Substitutions in a nanobody directed at a mycobacterial stress response protein

The target was an Asp23/Gls24 family envelope stress response protein from Mycolicibacterium.

Target sequence: MADDSIQDGLADPGGRGELVVLDRVAQRLAVHAARLTGGVHPHSAGLDRLTGRELPRATVSIAGDRARVQVTIAVGWPQPAIGVAAAVQRNVAEALRTYAALTVDRVDVAIDAVVDPMPSDRTVR

Starting nanobody, numbered sequentially along the chain: QVQLQESGGGLEQPGGSLRLSCATSGVISSFLFLGWYRQAPGKQRELVATFVKGKGPLYADFVEGRFTISRDNAKNTVYLQMNGLRPEDTAVYYCHADLLDRRSGDIDDYWGQGTQVTVSS

Predicted structure:
Amino acid sequence: MADDSIQDGLADPGGRGELVVLDRVAQRLAVHAARLTGGVHPHSAGLDRLTGRELPRATVSIAGDRARVQVTIAVGWPQPAIGVAAAVQRNVAEALRTYAALTVDRVDVAIDAVVDPMPSDRTVR
Amino acid sequence: QVQLQESGGGLEQPGGSLRLSCATSGVISSFLFLGWYRQAPGKQRELVATFVKGKGPLYADFVEGRFTISRDNAKNTVYLQMNGLRPEDTAVYYCHADLLDRRSGDIDDYWGQGTQVTVSS
């Protein structure tokens, strides 16, 4: 029953835009998988939205049915950064395999920020 | 233009349940991603759960099996069943969809206005 619906959805008009659309959908899926990972914190500063530097962000390179992924994340303090990065690797690879039918050769995760998700300290007034 | 409208928020006790609804003006099966974000006071918006077109859902790790996303294609509505509510689930919950613009290849994001969920003893 389940077929590769993301790739079926990519079978859209124009033929020539199909590779660009697949890359963009795979990139969104990788970003969503990173967002869903515990310890990953949304992060944007300054002009990041305009320059595409909001975190998490991803690039996906696809050749045939194979993908290589670079993901950049912010980690919420005091989460263990190495453990969060490993979980991102697993979740991104699983999402691309399951939902985009891609063989994932590599997921590289970079941690670009560590953020304090609490807006203020422990002062009680 | 796709319009999204949430409903079903409210006040609940820890351990309780709520069911959120999001009515869409678009054909629900055409969205690439359709699901829910939440934003607690003083925090940034975070993804809770989403359908991927033609596939089953993805859930944030913090859901821990407590929430279930579902959909009714005939009603163009997506749901979030929230069980085992905890105080940390208190947030405004937003319906979110994105749609591939087949002419440009761009992916357009659409957001609802949000529905408040409050969990307190």

All structures and effects on binding described here were computed, and none was measured.

The first variant had leucine in place of Lys55, a CDR2 residue that lay against the target's Tyr99. Predicted affinity decreased sharply relative to the starting design, which remained the reference. No reliable binding geometry emerged. Lysine offers an aromatic ring both a flexible chain and a positive charge, and branched, neutral leucine may have been a poor stand-in.

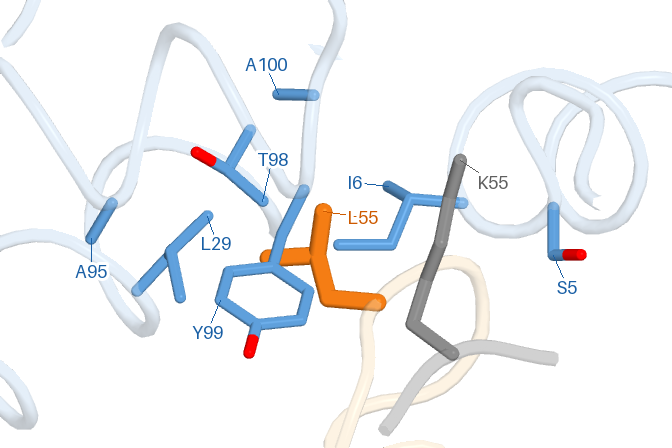
Leucine in place of Lys55, overlaid on the earlier pose near target Tyr99, with the old side chain gray, the new one orange and target residues blue. Each close-up shows one of several predicted models, with close polar atoms joined by dashes; only those that persist from model to model count as bonds in the text.

Isoleucine was tried in place of Gly105 in CDR3, whose backbone hydrogen-bonded to the target's Arg24. The modelled interaction was about as strong as before, and the reference stood. Isoleucine kept the bond and reached target Val20 and Val21, so there was room for a side chain but apparently little to gain from one.

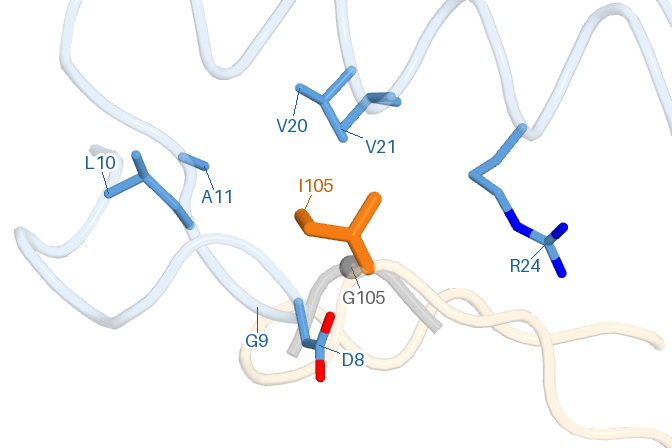
Isoleucine in place of Gly105, with target Val20, Val21 and Arg24.

One variant combined tyrosine in place of Leu32 in CDR1 with arginine in place of Leu100 in CDR3. These leucines touched the target's Val25 and Val21, respectively. The pair was expected to reduce affinity greatly and was discarded. The complex could not be modelled with confidence. Larger, more polar groups may have fitted poorly against the valines, although neither substitution could be blamed individually.

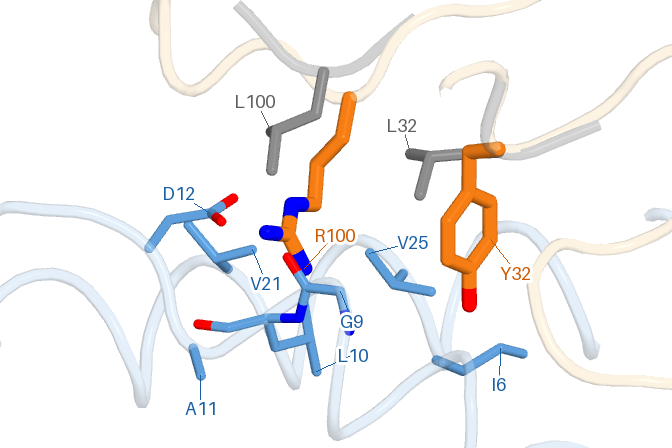
Tyrosine and arginine in place of Leu32 and Leu100, overlaid on the earlier pose near target Val21 and Val25.

Tryptophan in place of Asp106 removed a CDR3 carboxylate that formed a salt bridge with the target's Arg24. Predicted affinity was essentially unchanged, and the aspartate was retained. The indole rested against the same arginine, suggesting either that this contact compensated or that the salt bridge had contributed little.

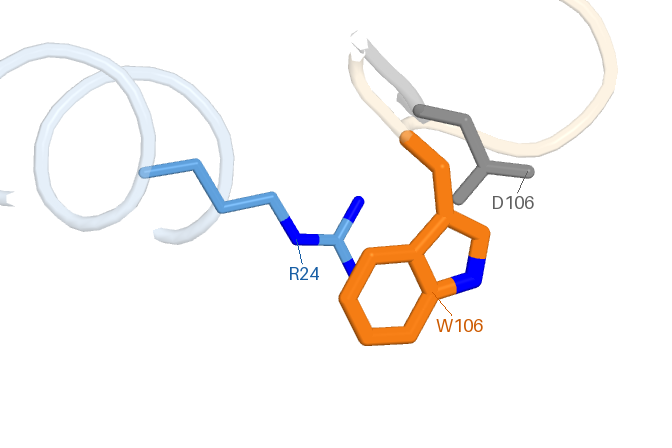
Tryptophan in place of Asp106, beside target Arg24.

Serine was introduced in place of Lys53, a CDR2 residue without a persistent target contact. The modelled interaction became stronger, and this variant became the reference. Serine only grazed target Ser5 and Ile6, but nanobody Val52 now reached target Leu29, and the backbones of nanobody Gly56 and Ser104 bonded to target Tyr99 and Arg24, respectively. Nanobody Ile107 lost its contact with Arg24 and its backbone bond to target Arg28. The benefit was probably indirect, with the shorter side chain letting the loops settle differently.

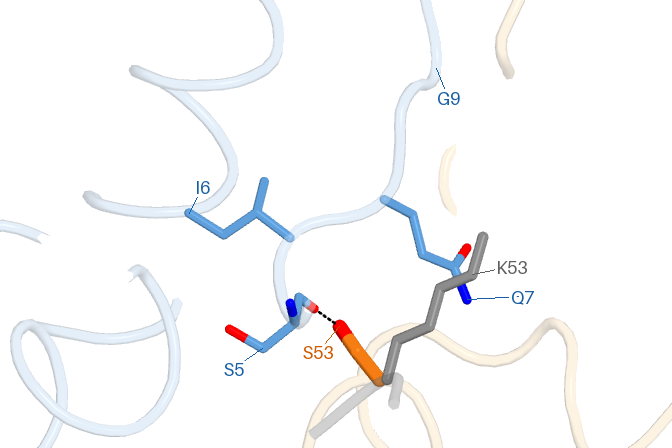
Serine in place of Lys53, near target Ser5 and Ile6.

Threonine in place of Ser104 added a methyl group to the CDR3 residue whose backbone now bonded to the target's Arg24. There was no appreciable change in predicted affinity, so serine stayed. Threonine made only glancing contact with the arginine, which implied that the bond was dispensable.

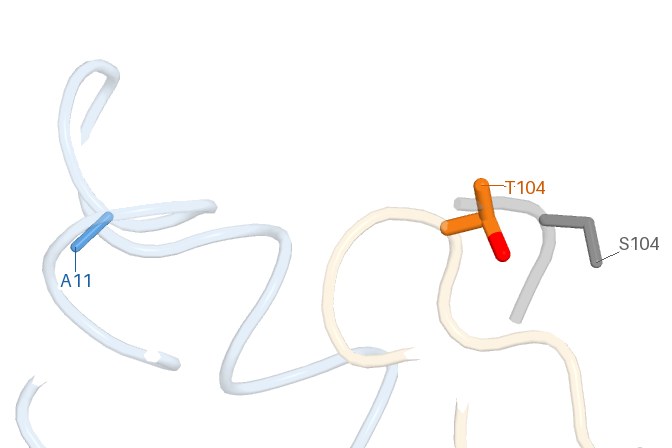
Threonine in place of Ser104, near target Ala11.

Another variant carried lysine in place of Pro57, a CDR2 residue with a backbone hydrogen bond to the target's Tyr99. Predicted affinity decreased, and the reference was kept. That bond survived, but nanobody Lys55 and Gly56 both lost their contacts with the tyrosine. The proline ring may have held the loop in a shape that presented these neighbours to it.

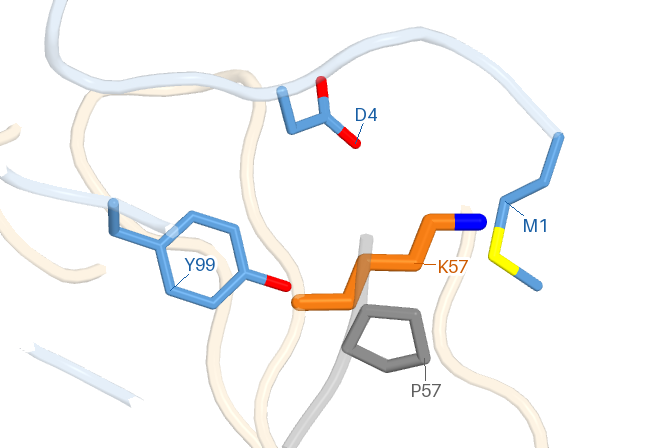
Lysine in place of Pro57, with target Met1, Asp4 and Tyr99.

Alanine in place of Leu32 shortened the CDR1 side chain that met the target's Val25. This substitution was expected to enhance affinity and joined Ser53 in the reference. Alanine scarcely reached the valine, but the nanobody shifted, bringing its Phe33 against Val25 and its Ile107 back against target Arg24. Nanobody Gly56 and Ser104 lost their backbone bonds to the target, and Lys55 lost a contact with target Asp4. Leucine may have hindered this seating, a reading consistent with the earlier result for the pair containing tyrosine.

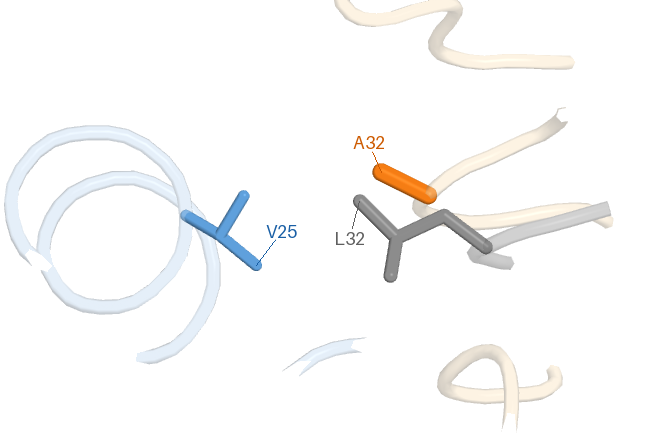
Alanine in place of Leu32, beside target Val25.

Isoleucine was then put in place of Phe33, the CDR1 residue spanning the target's Val25, Arg28, Leu29 and His32. The modelled interaction became much weaker, and phenylalanine was retained. No dependable pose was found. A flat ring can cover both aliphatic side chains and the planar groups of arginine and histidine, which the smaller, branched isoleucine probably could not do.

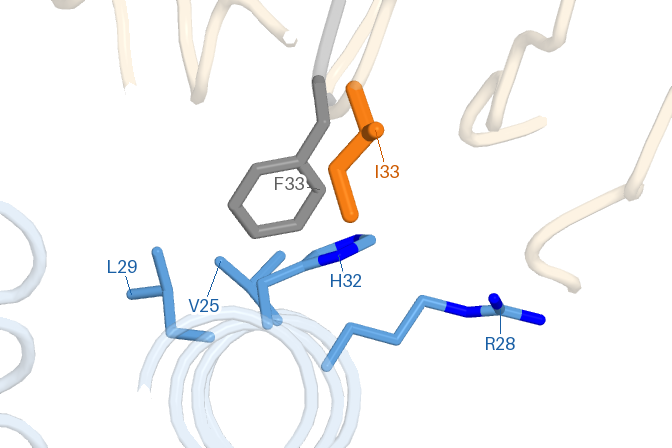
Isoleucine in place of Phe33, with target Val25, Arg28, Leu29 and His32.

Phenylalanine in place of Val52 enlarged a CDR2 side chain that rested on the target's Tyr99. A large decrease in predicted affinity ruled it out. The ring touched target Val25 and Leu29 as well as Tyr99, and the nanobody moved. Its Ile107 replaced its Phe33 against Val25, while its Pro57 and Asp98 lost hydrogen bonds to target Tyr99 and His32, respectively. The extra bulk seemed to gain local contact at the expense of the wider fit.

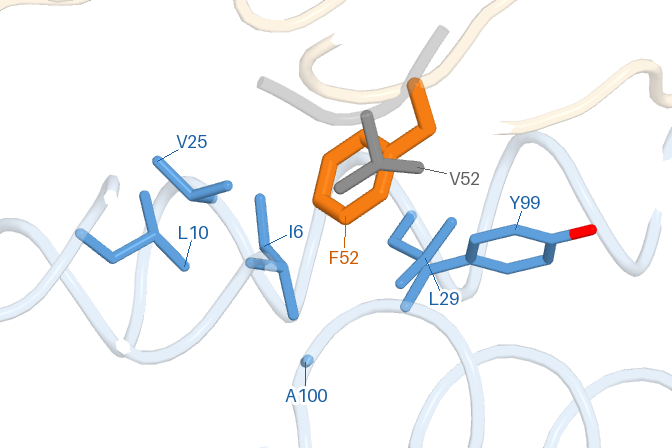
Phenylalanine in place of Val52, among target Val25, Leu29 and Tyr99.

Two CDR2 substitutions were made together, tyrosine in place of Gly54 and phenylalanine in place of Leu58. The glycine had no regular target contact, whereas the leucine touched the target's Leu36 and Tyr99. Predicted affinity fell steeply, and neither was adopted. The nanobody's placement became uncertain. Loss of glycine's backbone freedom, crowding at position 58, or both could have been responsible.

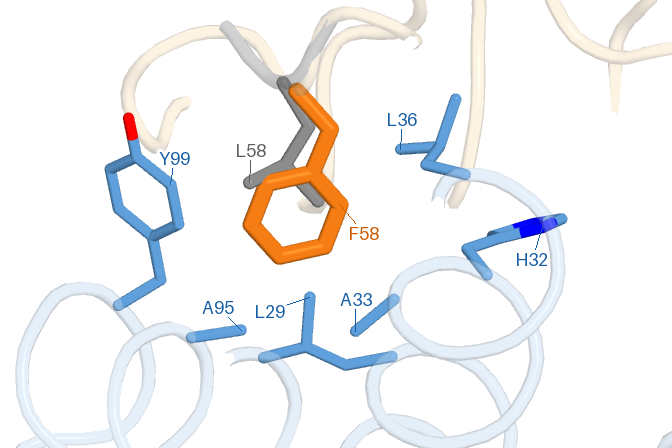
Phenylalanine in place of Leu58, overlaid on the earlier pose near target Leu36 and Tyr99.

Threonine in place of Ser104 was revisited in the current reference, where the serine only brushed the target's Arg24. The modelled interaction was neither clearly stronger nor weaker, and serine again stayed. Threonine made no lasting contact, as befits a peripheral position.

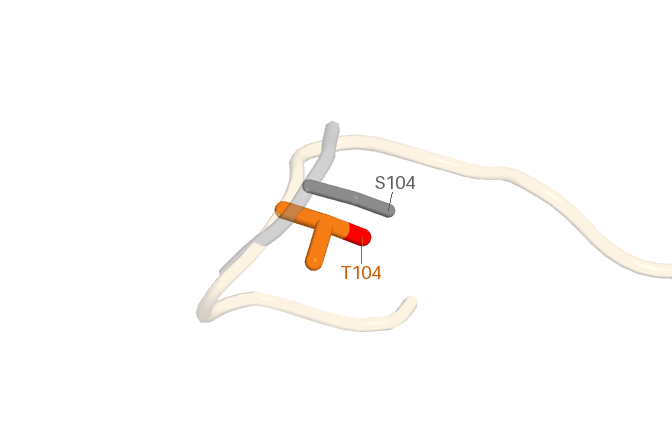
Threonine in place of Ser104, with no target residue near enough to be shown.

In CDR3, arginine in place of Leu100 was paired with glutamate in place of Ser104. The leucine lay against the target's Val21, and the serine at the fringe of its Arg24. This variant was expected to reduce affinity markedly and was set aside. The new arginine made a backbone bond to Arg24 but no longer covered Val21, and the glutamate found no steady partner. As the pose changed, nanobody Phe33, Leu47 and Asp61 lost packing against target Val25, Arg35 and Gly38, respectively. Arg100 was common to two unfavorable pairs, suggesting that a positive charge suited this spot poorly, but it was never tested alone.

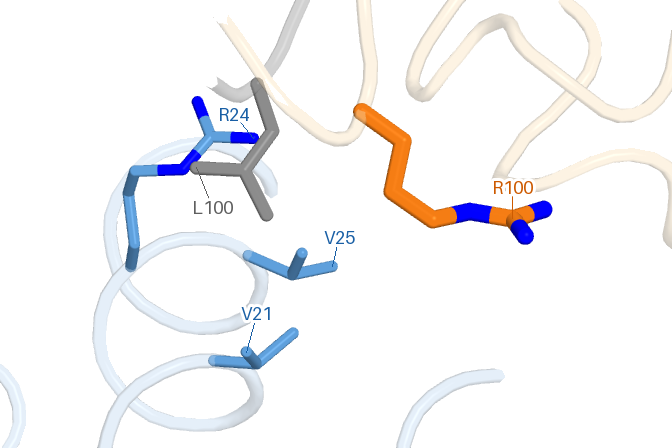
Arginine in place of Leu100, with target Val21, Arg24 and Val25.

A CDR2 variant had aspartate in place of Ser53, by now out of regular contact, and serine in place of Gly56, which skimmed the target's Tyr99. The modelled interaction weakened greatly, so the reference stood. Aspartate remained unpaired, while the new serine's backbone bonded to Tyr99. The nanobody shifted, separating its Phe33 from target Val25 and its Ile107 from target Arg28. Either substitution may have reshaped the loop.

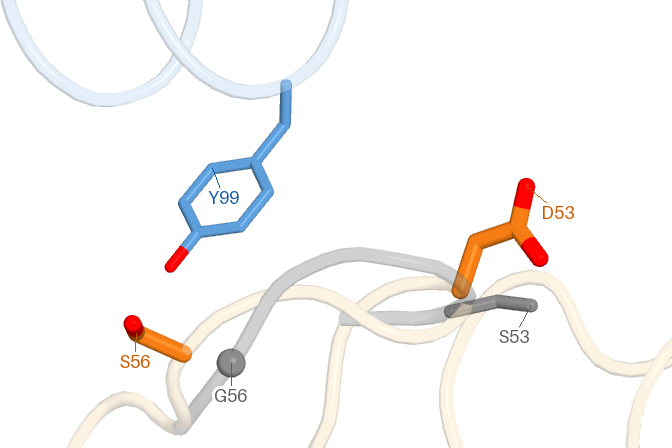
Aspartate and serine in place of Ser53 and Gly56 near target Tyr99, with the earlier nanobody overlaid on the new pose.

Phenylalanine in place of Pro57 was combined with tryptophan in place of Tyr59, also in CDR2. The proline's backbone bonded to the target's Tyr99, and the nanobody tyrosine lightly touched target Leu36. Predicted affinity decreased substantially, and both were dropped. The pose moved, but both contacts persisted and thus offered no explanation. Removing the proline may have mattered, as it had with lysine.

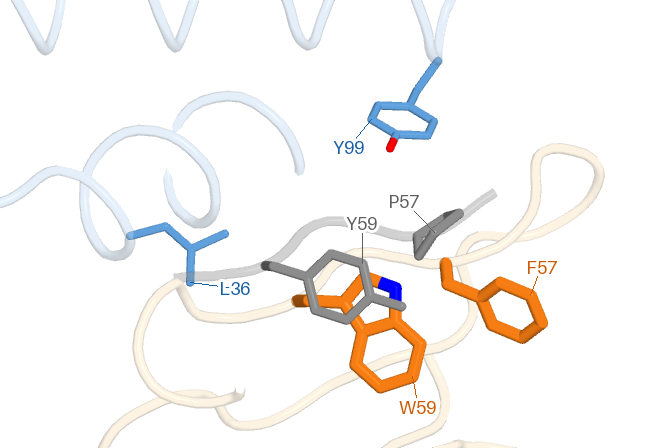
Phenylalanine and tryptophan in place of Pro57 and Tyr59, with target Leu36 and Tyr99.

Isoleucine in place of Leu34 in CDR1 accompanied glutamate in place of Asp98 in CDR3. The leucine had no stable target contact, while the aspartate formed a salt bridge with the target's Arg28 and a hydrogen bond with its His32. Predicted affinity increased, and the pair entered the reference. Glutamate kept both interactions, and isoleucine stayed clear of the target. In the shifted pose, nanobody Leu100 gained contact with target Arg24, Phe33 left target Val25, and nanobody Asp106 and Asp109 lost their salt bridges to Arg24 and Arg28, respectively. Glutamate's longer reach or repacking around isoleucine may have improved the fit, but their contributions were not separated.

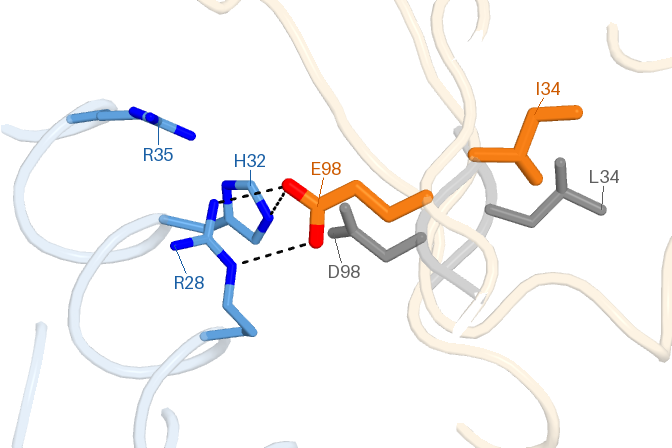
Glutamate and isoleucine in place of Asp98 and Leu34, with target Arg28, His32 and Arg35.

This design, carrying Ala32, Ile34, Ser53 and Glu98, was the best overall. Its interface was confidently modelled, and its predicted affinity was far higher than that of the starting nanobody.

Final sequence: QVQLQESGGGLEQPGGSLRLSCATSGVISSFAFIGWYRQAPGKQRELVATFVSGKGPLYADFVEGRFTISRDNAKNTVYLQMNGLRPEDTAVYYCHAELLDRRSGDIDDYWGQGTQVTVSS

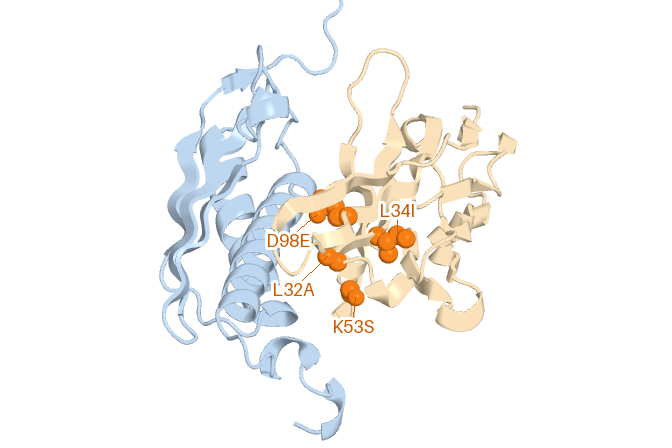
The final complex, with the target pale blue, the nanobody pale orange and side chains differing from the start shown as orange spheres.

The predictions favored a nanobody that covered the target's helical face from Val21 to Leu36, together with its Tyr99. On the nanobody, this meant an aromatic ring at position 33 over target Arg28, Leu29 and His32, and a carboxylate at 98 engaging Arg28 and His32. Aliphatic Leu100 and Ile107 in CDR3 covered target Val21, Arg24 and Arg28. Around target Tyr99, CDR2 fared best with compact Val52, long and basic Lys55, rigid Pro57 and aliphatic Leu58. Framework Tyr37, Gln44, Leu47, Ala60 and Asp61 completed the interface from target His32 to Pro42, though they were never varied.

Small side chains were favored at nanobody positions 32 and 53, while the substitutions tried at 104 to 106 made little difference. The predictions argued against added bulk at 52 and, less certainly because these came in pairs, against arginine at 100 or replacing the CDR2 glycines. Extra contacts alone did not ensure a stronger modelled interaction, and the favored substitutions appeared to work by improving how the whole nanobody sat on the target.